Interviewer: The target is UPF0434 protein dsat_2422, from bacteria: MALNPELLQILVCPRCKADIELTPEEDGLICRACGVAYPIVDDIPVMLVEEAIPLNEWEEKRPSAKK

The starting antibody Fv, numbered sequentially along each chain, is: VH: QVQLQQPGAELVKPGASVKLSCKASGYTSTDISANWVKQRPGQGLEWIGNVFSVFNKINYNEKFKNKATLTVDTSSSTAYMQLSSLTSDDSAFYYCVRLEGILWAYWGQGTLVTVSA VL: EIVMTQAAPSVPVTPGESVSISCRSSKSLRLSKGNTYLNWFLQRPGQSPQLLIYRASDRYSGVPDRFSGSGSETAFTLRTSRVEAEDVGVYYCMQNIEALATFGSGTKLELK

Designer: Every structure and change in binding discussed here is a computed prediction, not a measurement.

Interviewer: I'll mark heavy and light chain residues H: and L:, leaving target residues unprefixed. H:Asp31 forms a salt bridge with Arg15, L:Leu31 rests against Asp19, and L:Ile97 against Arg32. Which direction does binding move with H:D31F + L:L31P + L:I97R?

Designer: Downward, in the prediction, so the starting design remains our reference, the best so far. The mutant can't be placed reliably on the target. Losing the salt bridge may contribute, but no single mutation can be blamed.

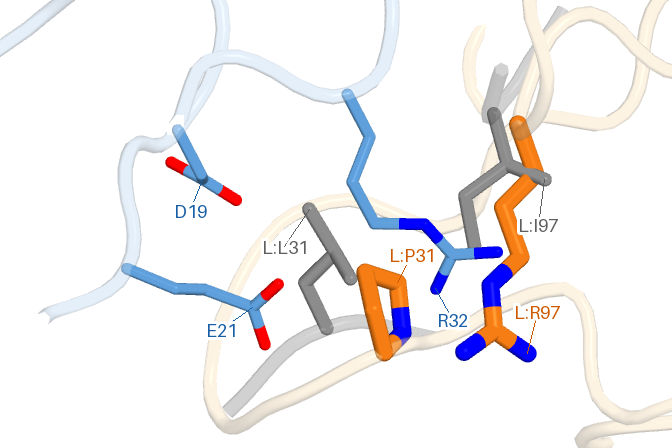
L:I97R and L:L31P, overlaid on the earlier pose near Asp19, Glu21 and Arg32, with old side chains gray, new ones orange and target residues blue. Each close-up shows one of several predicted models, with close polar atoms joined by dashes; some don't hold up in repeat predictions, and the text doesn't count them.

Interviewer: H:Lys57, in CDR-H2, lies against Pro54. Before I order H:K57L, does it hurt binding?

Designer: No, it's predicted to help, and it becomes the reference. Leucine keeps the Pro54 contact, although H:Phe52 loses touch with Arg15. A hydrophobic side chain probably suits the proline ring better than a charged one.

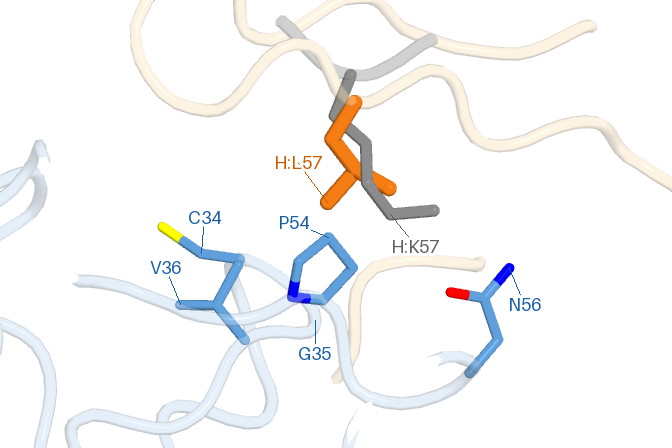
H:K57L beside the target's Val36 and Pro54.

Interviewer: Now H:Leu57 covers Pro54. True or false: H:L57G would outperform the reference.

Designer: False, it's predicted to underperform badly. No dependable binding mode emerges. Glycine leaves no side chain to meet the proline, and may also loosen the loop.

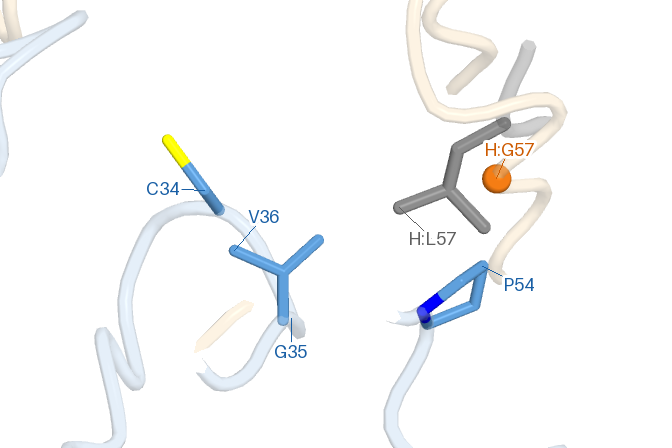
H:L57G beside the target's Val36 and Pro54.

Interviewer: Back to H:Asp31 and its salt bridge with Arg15. Should I expect H:D31Q to boost binding?

Designer: No, expect a decline. Glutamine makes no lasting target contact. H:Phe52 regains Arg15 and L:Leu31 reaches Arg32, but these apparently don't replace a negative charge beside Arg15.

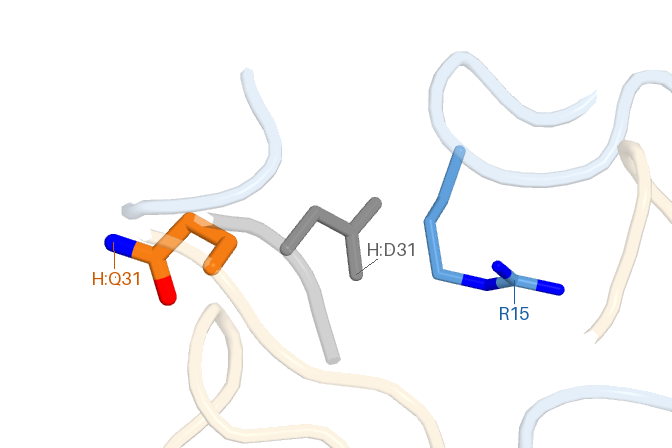
H:D31Q with the target's Arg15.

Interviewer: Along with that aspartate, take H:Phe55, nestled among Arg15, Cys34, Val36, Val49 and Ala52, and H:Asn59, which grazes Cys34. True or false: H:D31H + H:F55D + H:N59Y would boost affinity.

Designer: False; predicted affinity falls sharply, and the placement is too uncertain to read contacts from. Putting a charge into that largely hydrophobic patch is a plausible cause, but so is losing the salt bridge.

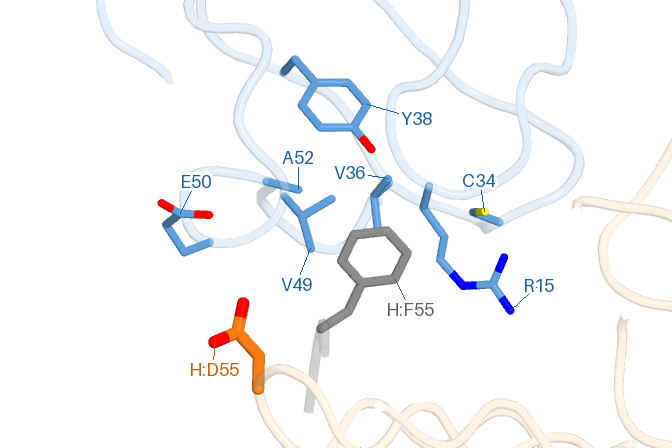
H:F55D, overlaid on the earlier pose, among Arg15, Cys34, Val36, Val49 and Ala52.

Interviewer: L:Glu98, in CDR-L3, lies along Arg32 and forms a salt bridge with it. Which way does binding move with L:E98Q?

Designer: Steeply downward, by prediction, with no trustworthy arrangement of the complex. Glutamine is nearly the same size and shape as glutamate, so the charge is very likely what matters here.

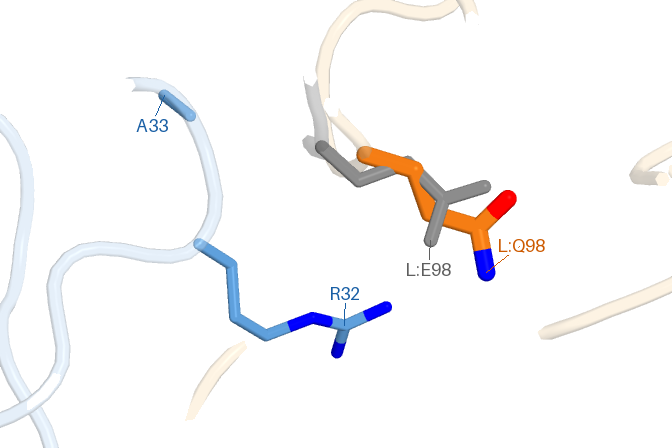
L:E98Q, overlaid on the earlier pose, with Arg32 and Ala33.

Interviewer: H:Leu99, in CDR-H3, only brushes Arg15. Before H:L99R goes on the order sheet, does it hurt binding?

Designer: Yes, predicted binding suffers. The arginine merely skims Cys16, Ala33 and Cys34, and the H:Gly101 backbone loses its hydrogen bond to Arg15. In this setting, an added positive charge may unsettle Arg15 while offering little in return.

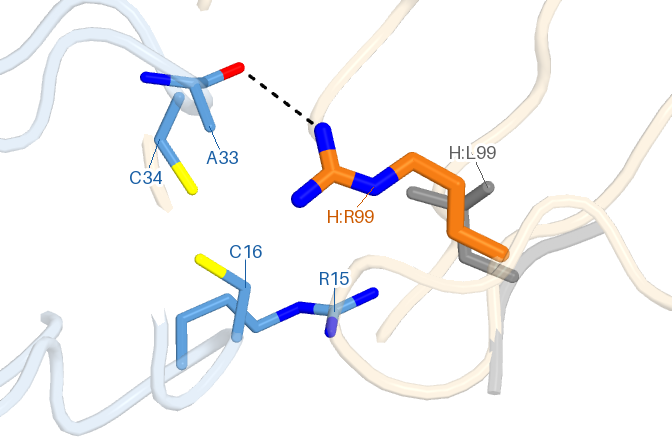
H:L99R near Arg15, Cys16, Ala33 and Cys34.

Interviewer: L:Tyr37, in CDR-L1, sits against Ala18 and Asp19, hydrogen bonding to both the backbone and side chain of Asp19. True or false: L:Y37L would bind better than the reference.

Designer: False, it's expected to underperform. Leucine has no stable hold on the target, and L:Glu98 packs less closely with Arg32. L:Ser32 gains hydrogen bonds to Glu21, but these seem not to make up for the tyrosine's.

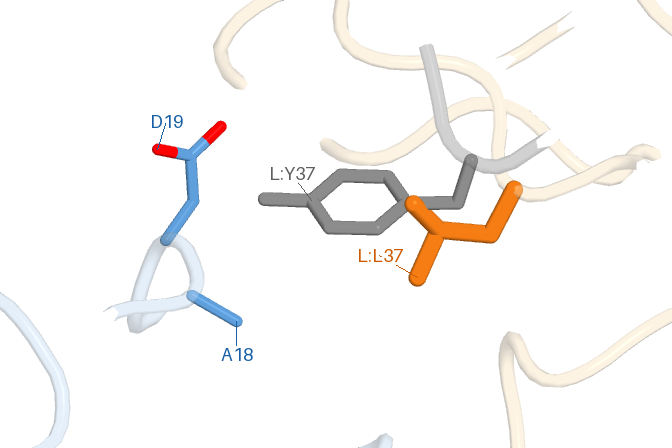
L:Y37L with the target's Ala18 and Asp19.

Interviewer: H:Ser33 hydrogen bonds to Arg15, H:Val54 touches Val49, and L:Ala99 pairs backbone to backbone with Arg32. Should I expect a boost from H:S33D + H:V54D + L:A99Y?

Designer: Yes, a boost is predicted, and all three join the reference. Both aspartates pack against Arg15 and form salt bridges with it, and H:Asp54 still touches Val49. L:Tyr99 keeps the backbone bond and adds contact with Gly35. H:Phe52 meets Arg15 again and H:Phe55 reaches Tyr38, while H:Asp31 and H:Gly101 let go of Arg15. Better charge pairing around Arg15 is an attractive explanation, but the tyrosine may contribute too.

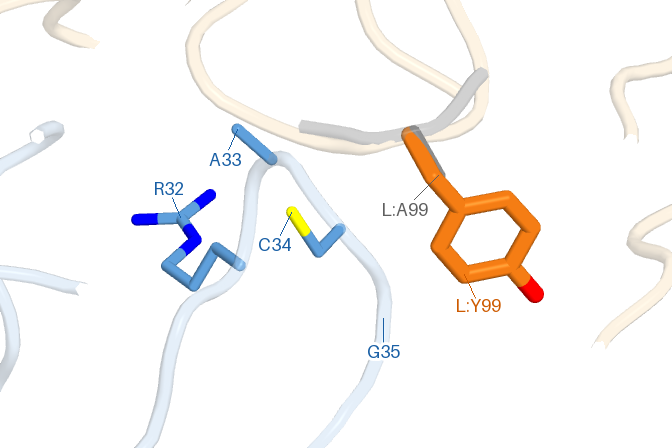
L:A99Y along the target's Arg32 to Gly35.

Interviewer: In this reference, H:Leu99 has no consistent target contact. True or false: H:L99R would boost affinity here.

Designer: True, modelled affinity goes up, and this mutant becomes the reference. The contacts don't explain it: H:Arg99 sits near the like-charged Arg15, and H:Phe52 loses that residue. Perhaps the new aspartates now balance the extra positive charge. The same mutation is unfavorable in the earlier background, so its effect depends on the surrounding sequence.

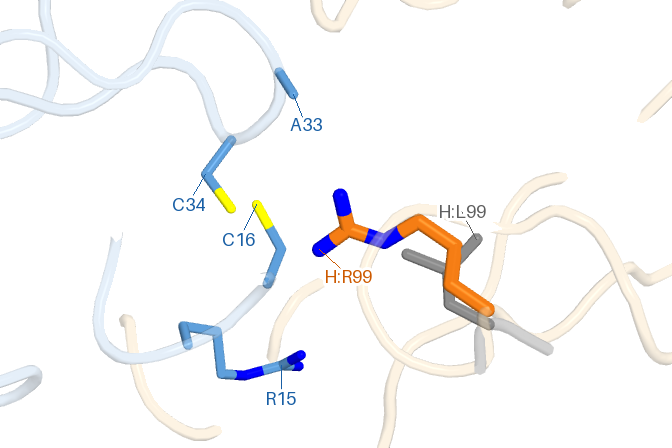
H:L99R with the target's Arg15, Cys16, Ala33 and Cys34.

Interviewer: L:Lys33 hydrogen bonds to the backbone of Leu8 and Leu11 and lies against Gln9 and Asp19. L:Tyr37 holds Asp19, and H:Asn59 grazes Cys34. Which direction does binding move with H:N59M + L:K33I + L:Y37H?

Designer: Far downward, the prediction says, and the new contacts can't be assigned with confidence. Isoleucine can't donate the lysine's hydrogen bonds, and histidine is shorter than tyrosine, so the CDR-L1 network probably suffers. The individual effects can't be separated.

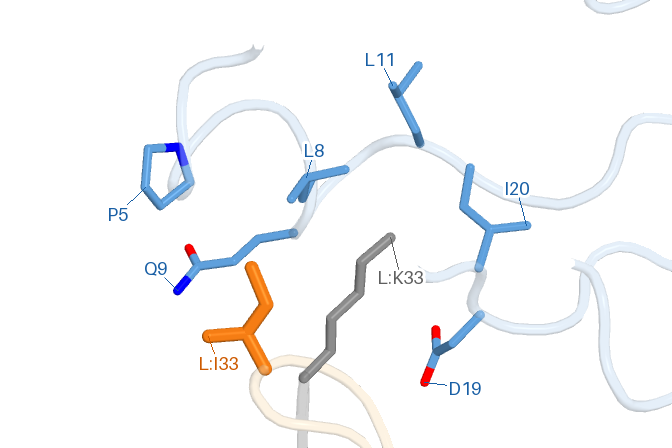
L:K33I near Leu8, Gln9, Leu11 and Asp19.

Interviewer: H:Phe55 still sits among Arg15, Cys34, Val36, Val49 and Ala52. Before I order H:F55W, does it hurt binding?

Designer: No, it's predicted to be essentially neutral, so phenylalanine stays. Tryptophan covers the same residues and adds a hydrogen bond to the Val49 backbone. However, packing is lost between H:Asp33 and Arg15, and between H:Asp54 and Val49. The site seems to accept a larger ring, with gains and losses cancelling.

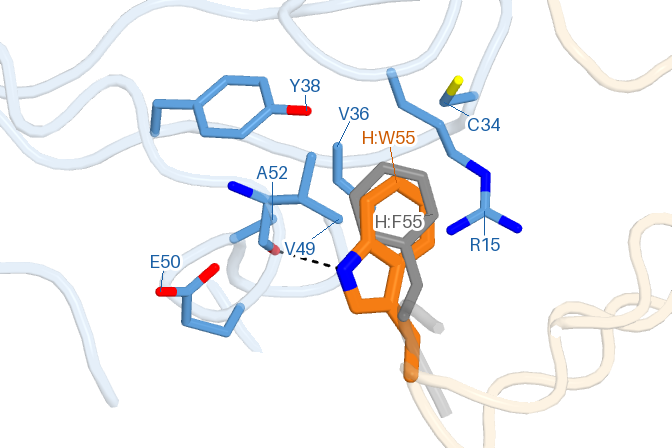
H:F55W among Arg15, Cys34, Val36, Val49 and Ala52.

Interviewer: L:Asn96, in CDR-L3, makes only glancing contact with Ala33. True or false: L:N96R would outperform the reference.

Designer: False, it's predicted to fall far short. The arginine hydrogen bonds to the Ala33 backbone, and H:Phe52 and L:Leu31 gain contact with Arg15 and Arg32 respectively. But H:Asp33 loses its packing and salt bridge with Arg15, which is also no longer near H:Arg99. The bulky cation may gain its local bond at the cost of disturbing the Arg15 site.

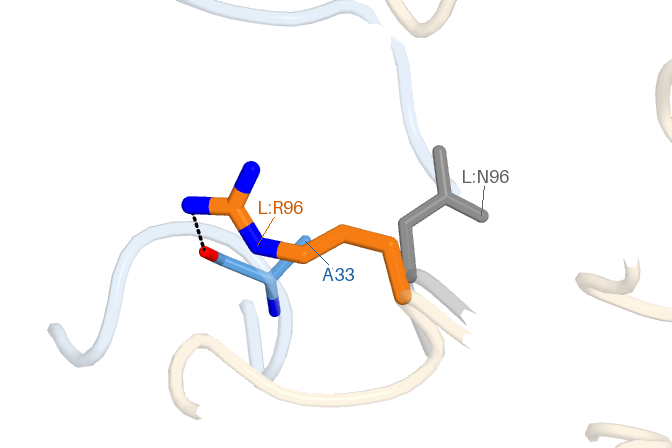
L:N96R with the target's Ala33.

Interviewer: H:Ile102, in CDR-H3, touches Cys16 and Ala33 and shares a backbone hydrogen bond with Cys16. Should I expect H:I102M to boost binding?

Designer: No, expect no real change, and isoleucine stays. Methionine keeps both interactions with Cys16 and trades Ala33 for Ala18. The backbone bond probably matters more than the side chain's identity.

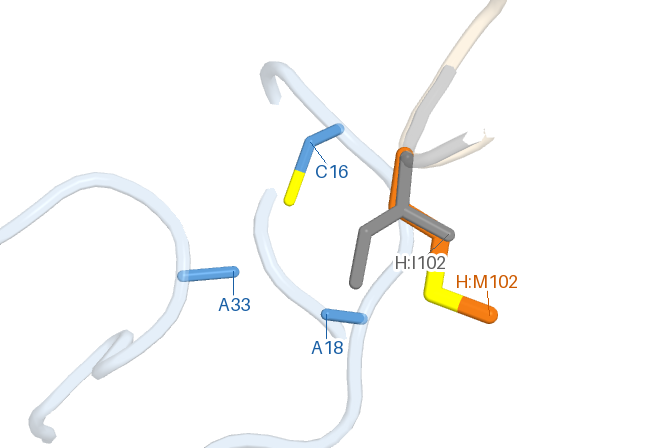
H:I102M near Cys16, Ala18 and Ala33.

Interviewer: Return to H:Leu57, on Pro54. True or false: H:L57F would raise affinity.

Designer: False; computed affinity goes down. Phenylalanine reaches Val36 as well as Pro54, and H:Asn59 gains a hydrogen bond to the Cys34 backbone. Meanwhile H:Ile102 stops packing against Cys16, and H:Arg99 and Arg15 move apart. These contacts give no clear cause, though the larger ring may shift the overall fit.

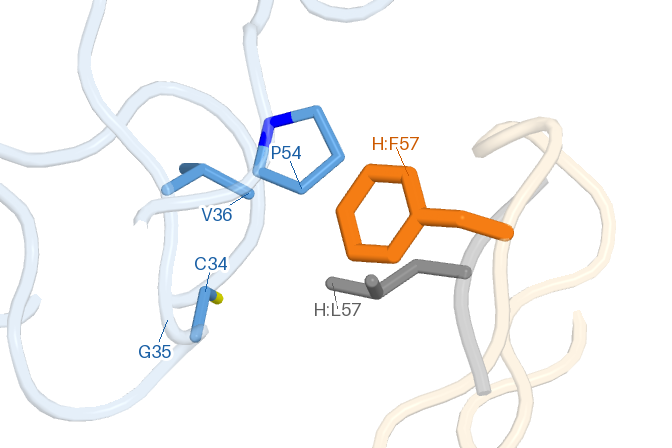
H:L57F near Cys34, Val36 and Pro54.

Interviewer: H:Leu57 meets Pro54, H:Ile102 meets Cys16 and Ala33, and L:Tyr99 meets Arg32 and Gly35. Which way does binding move with H:L57V + H:I102E + L:Y99F?

Designer: Nowhere; the prediction stays about flat, and the reference stands. Valine still touches Pro54, and phenylalanine keeps the tyrosine's contacts. Glutamate holds Cys16 and swaps Ala33 for Ala18, while L:Arg55 gains a hydrogen bond to the Lys17 backbone. Preserving the backbone bonds and most of the packing may be enough, although opposing effects could be cancelling.

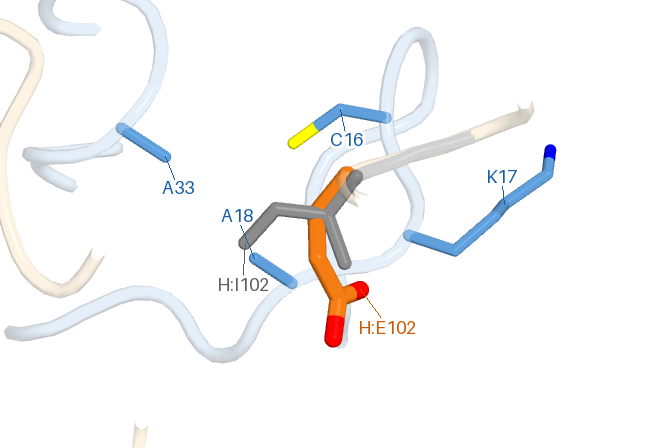
H:I102E near Cys16, Lys17, Ala18 and Ala33.

Interviewer: L:Tyr37 still lies against Asp19 and hydrogen bonds to it. Before I order L:Y37N, does it hurt binding?

Designer: Yes, binding is predicted to suffer. Asparagine makes no persistent target contact. It can hydrogen bond but, like leucine, is probably too short to reach Asp19.

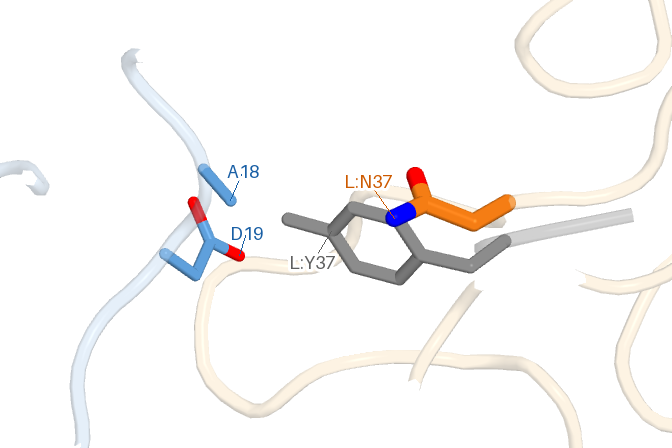
L:Y37N with the target's Ala18 and Asp19.

Interviewer: Which design comes out best overall?

Designer: The one carrying H:S33D + H:V54D + H:K57L + H:L99R + L:A99Y. It's predicted to bind far better than the start, and its interface is modelled with confidence. Its sequence is: VH: QVQLQQPGAELVKPGASVKLSCKASGYTSTDIDANWVKQRPGQGLEWIGNVFSDFNLINYNEKFKNKATLTVDTSSSTAYMQLSSLTSDDSAFYYCVRREGILWAYWGQGTLVTVSA VL: EIVMTQAAPSVPVTPGESVSISCRSSKSLRLSKGNTYLNWFLQRPGQSPQLLIYRASDRYSGVPDRFSGSGSETAFTLRTSRVEAEDVGVYYCMQNIEYLATFGSGTKLELK

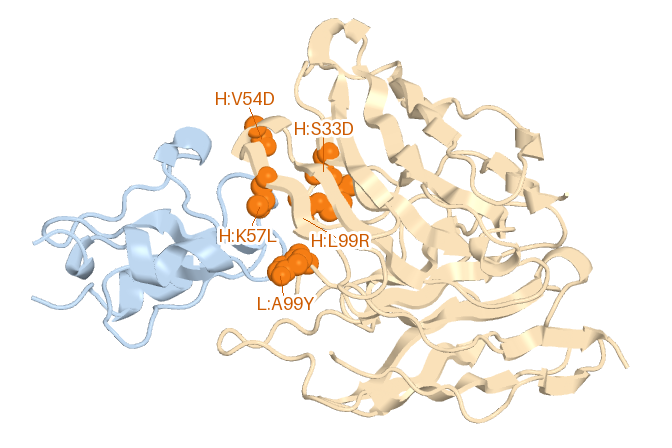
The whole final complex, with the target pale blue, the binder pale orange and side chains that differ from the start as orange spheres.

Interviewer: So what does this target want from a binder?

Designer: The predictions favor acidic partners for its arginines: H:Asp33 and H:Asp54 around Arg15, though those only arrive as part of a group, and L:Glu98 at Arg32. They favor an aromatic ring at H:55 on the patch around Val36 and Val49, and a medium-sized aliphatic residue such as leucine at H:57 against Pro54. Around Asp19 they favor hydrogen bond donors with reach, most clearly L:Tyr37, accompanied by L:Asn35 and L:Lys33.

H:102 and L:99 bond through their backbones and appear more tolerant of side-chain changes. Arginine at H:99 is favored only once the two aspartates and L:Tyr99 are present.

The predictions argue against neutralizing an acid that pairs with a target arginine, shortening L:Tyr37, putting glycine or phenylalanine at H:57, or placing arginine at L:96. They also suggest that a new contact is worth little if it disturbs those already in place.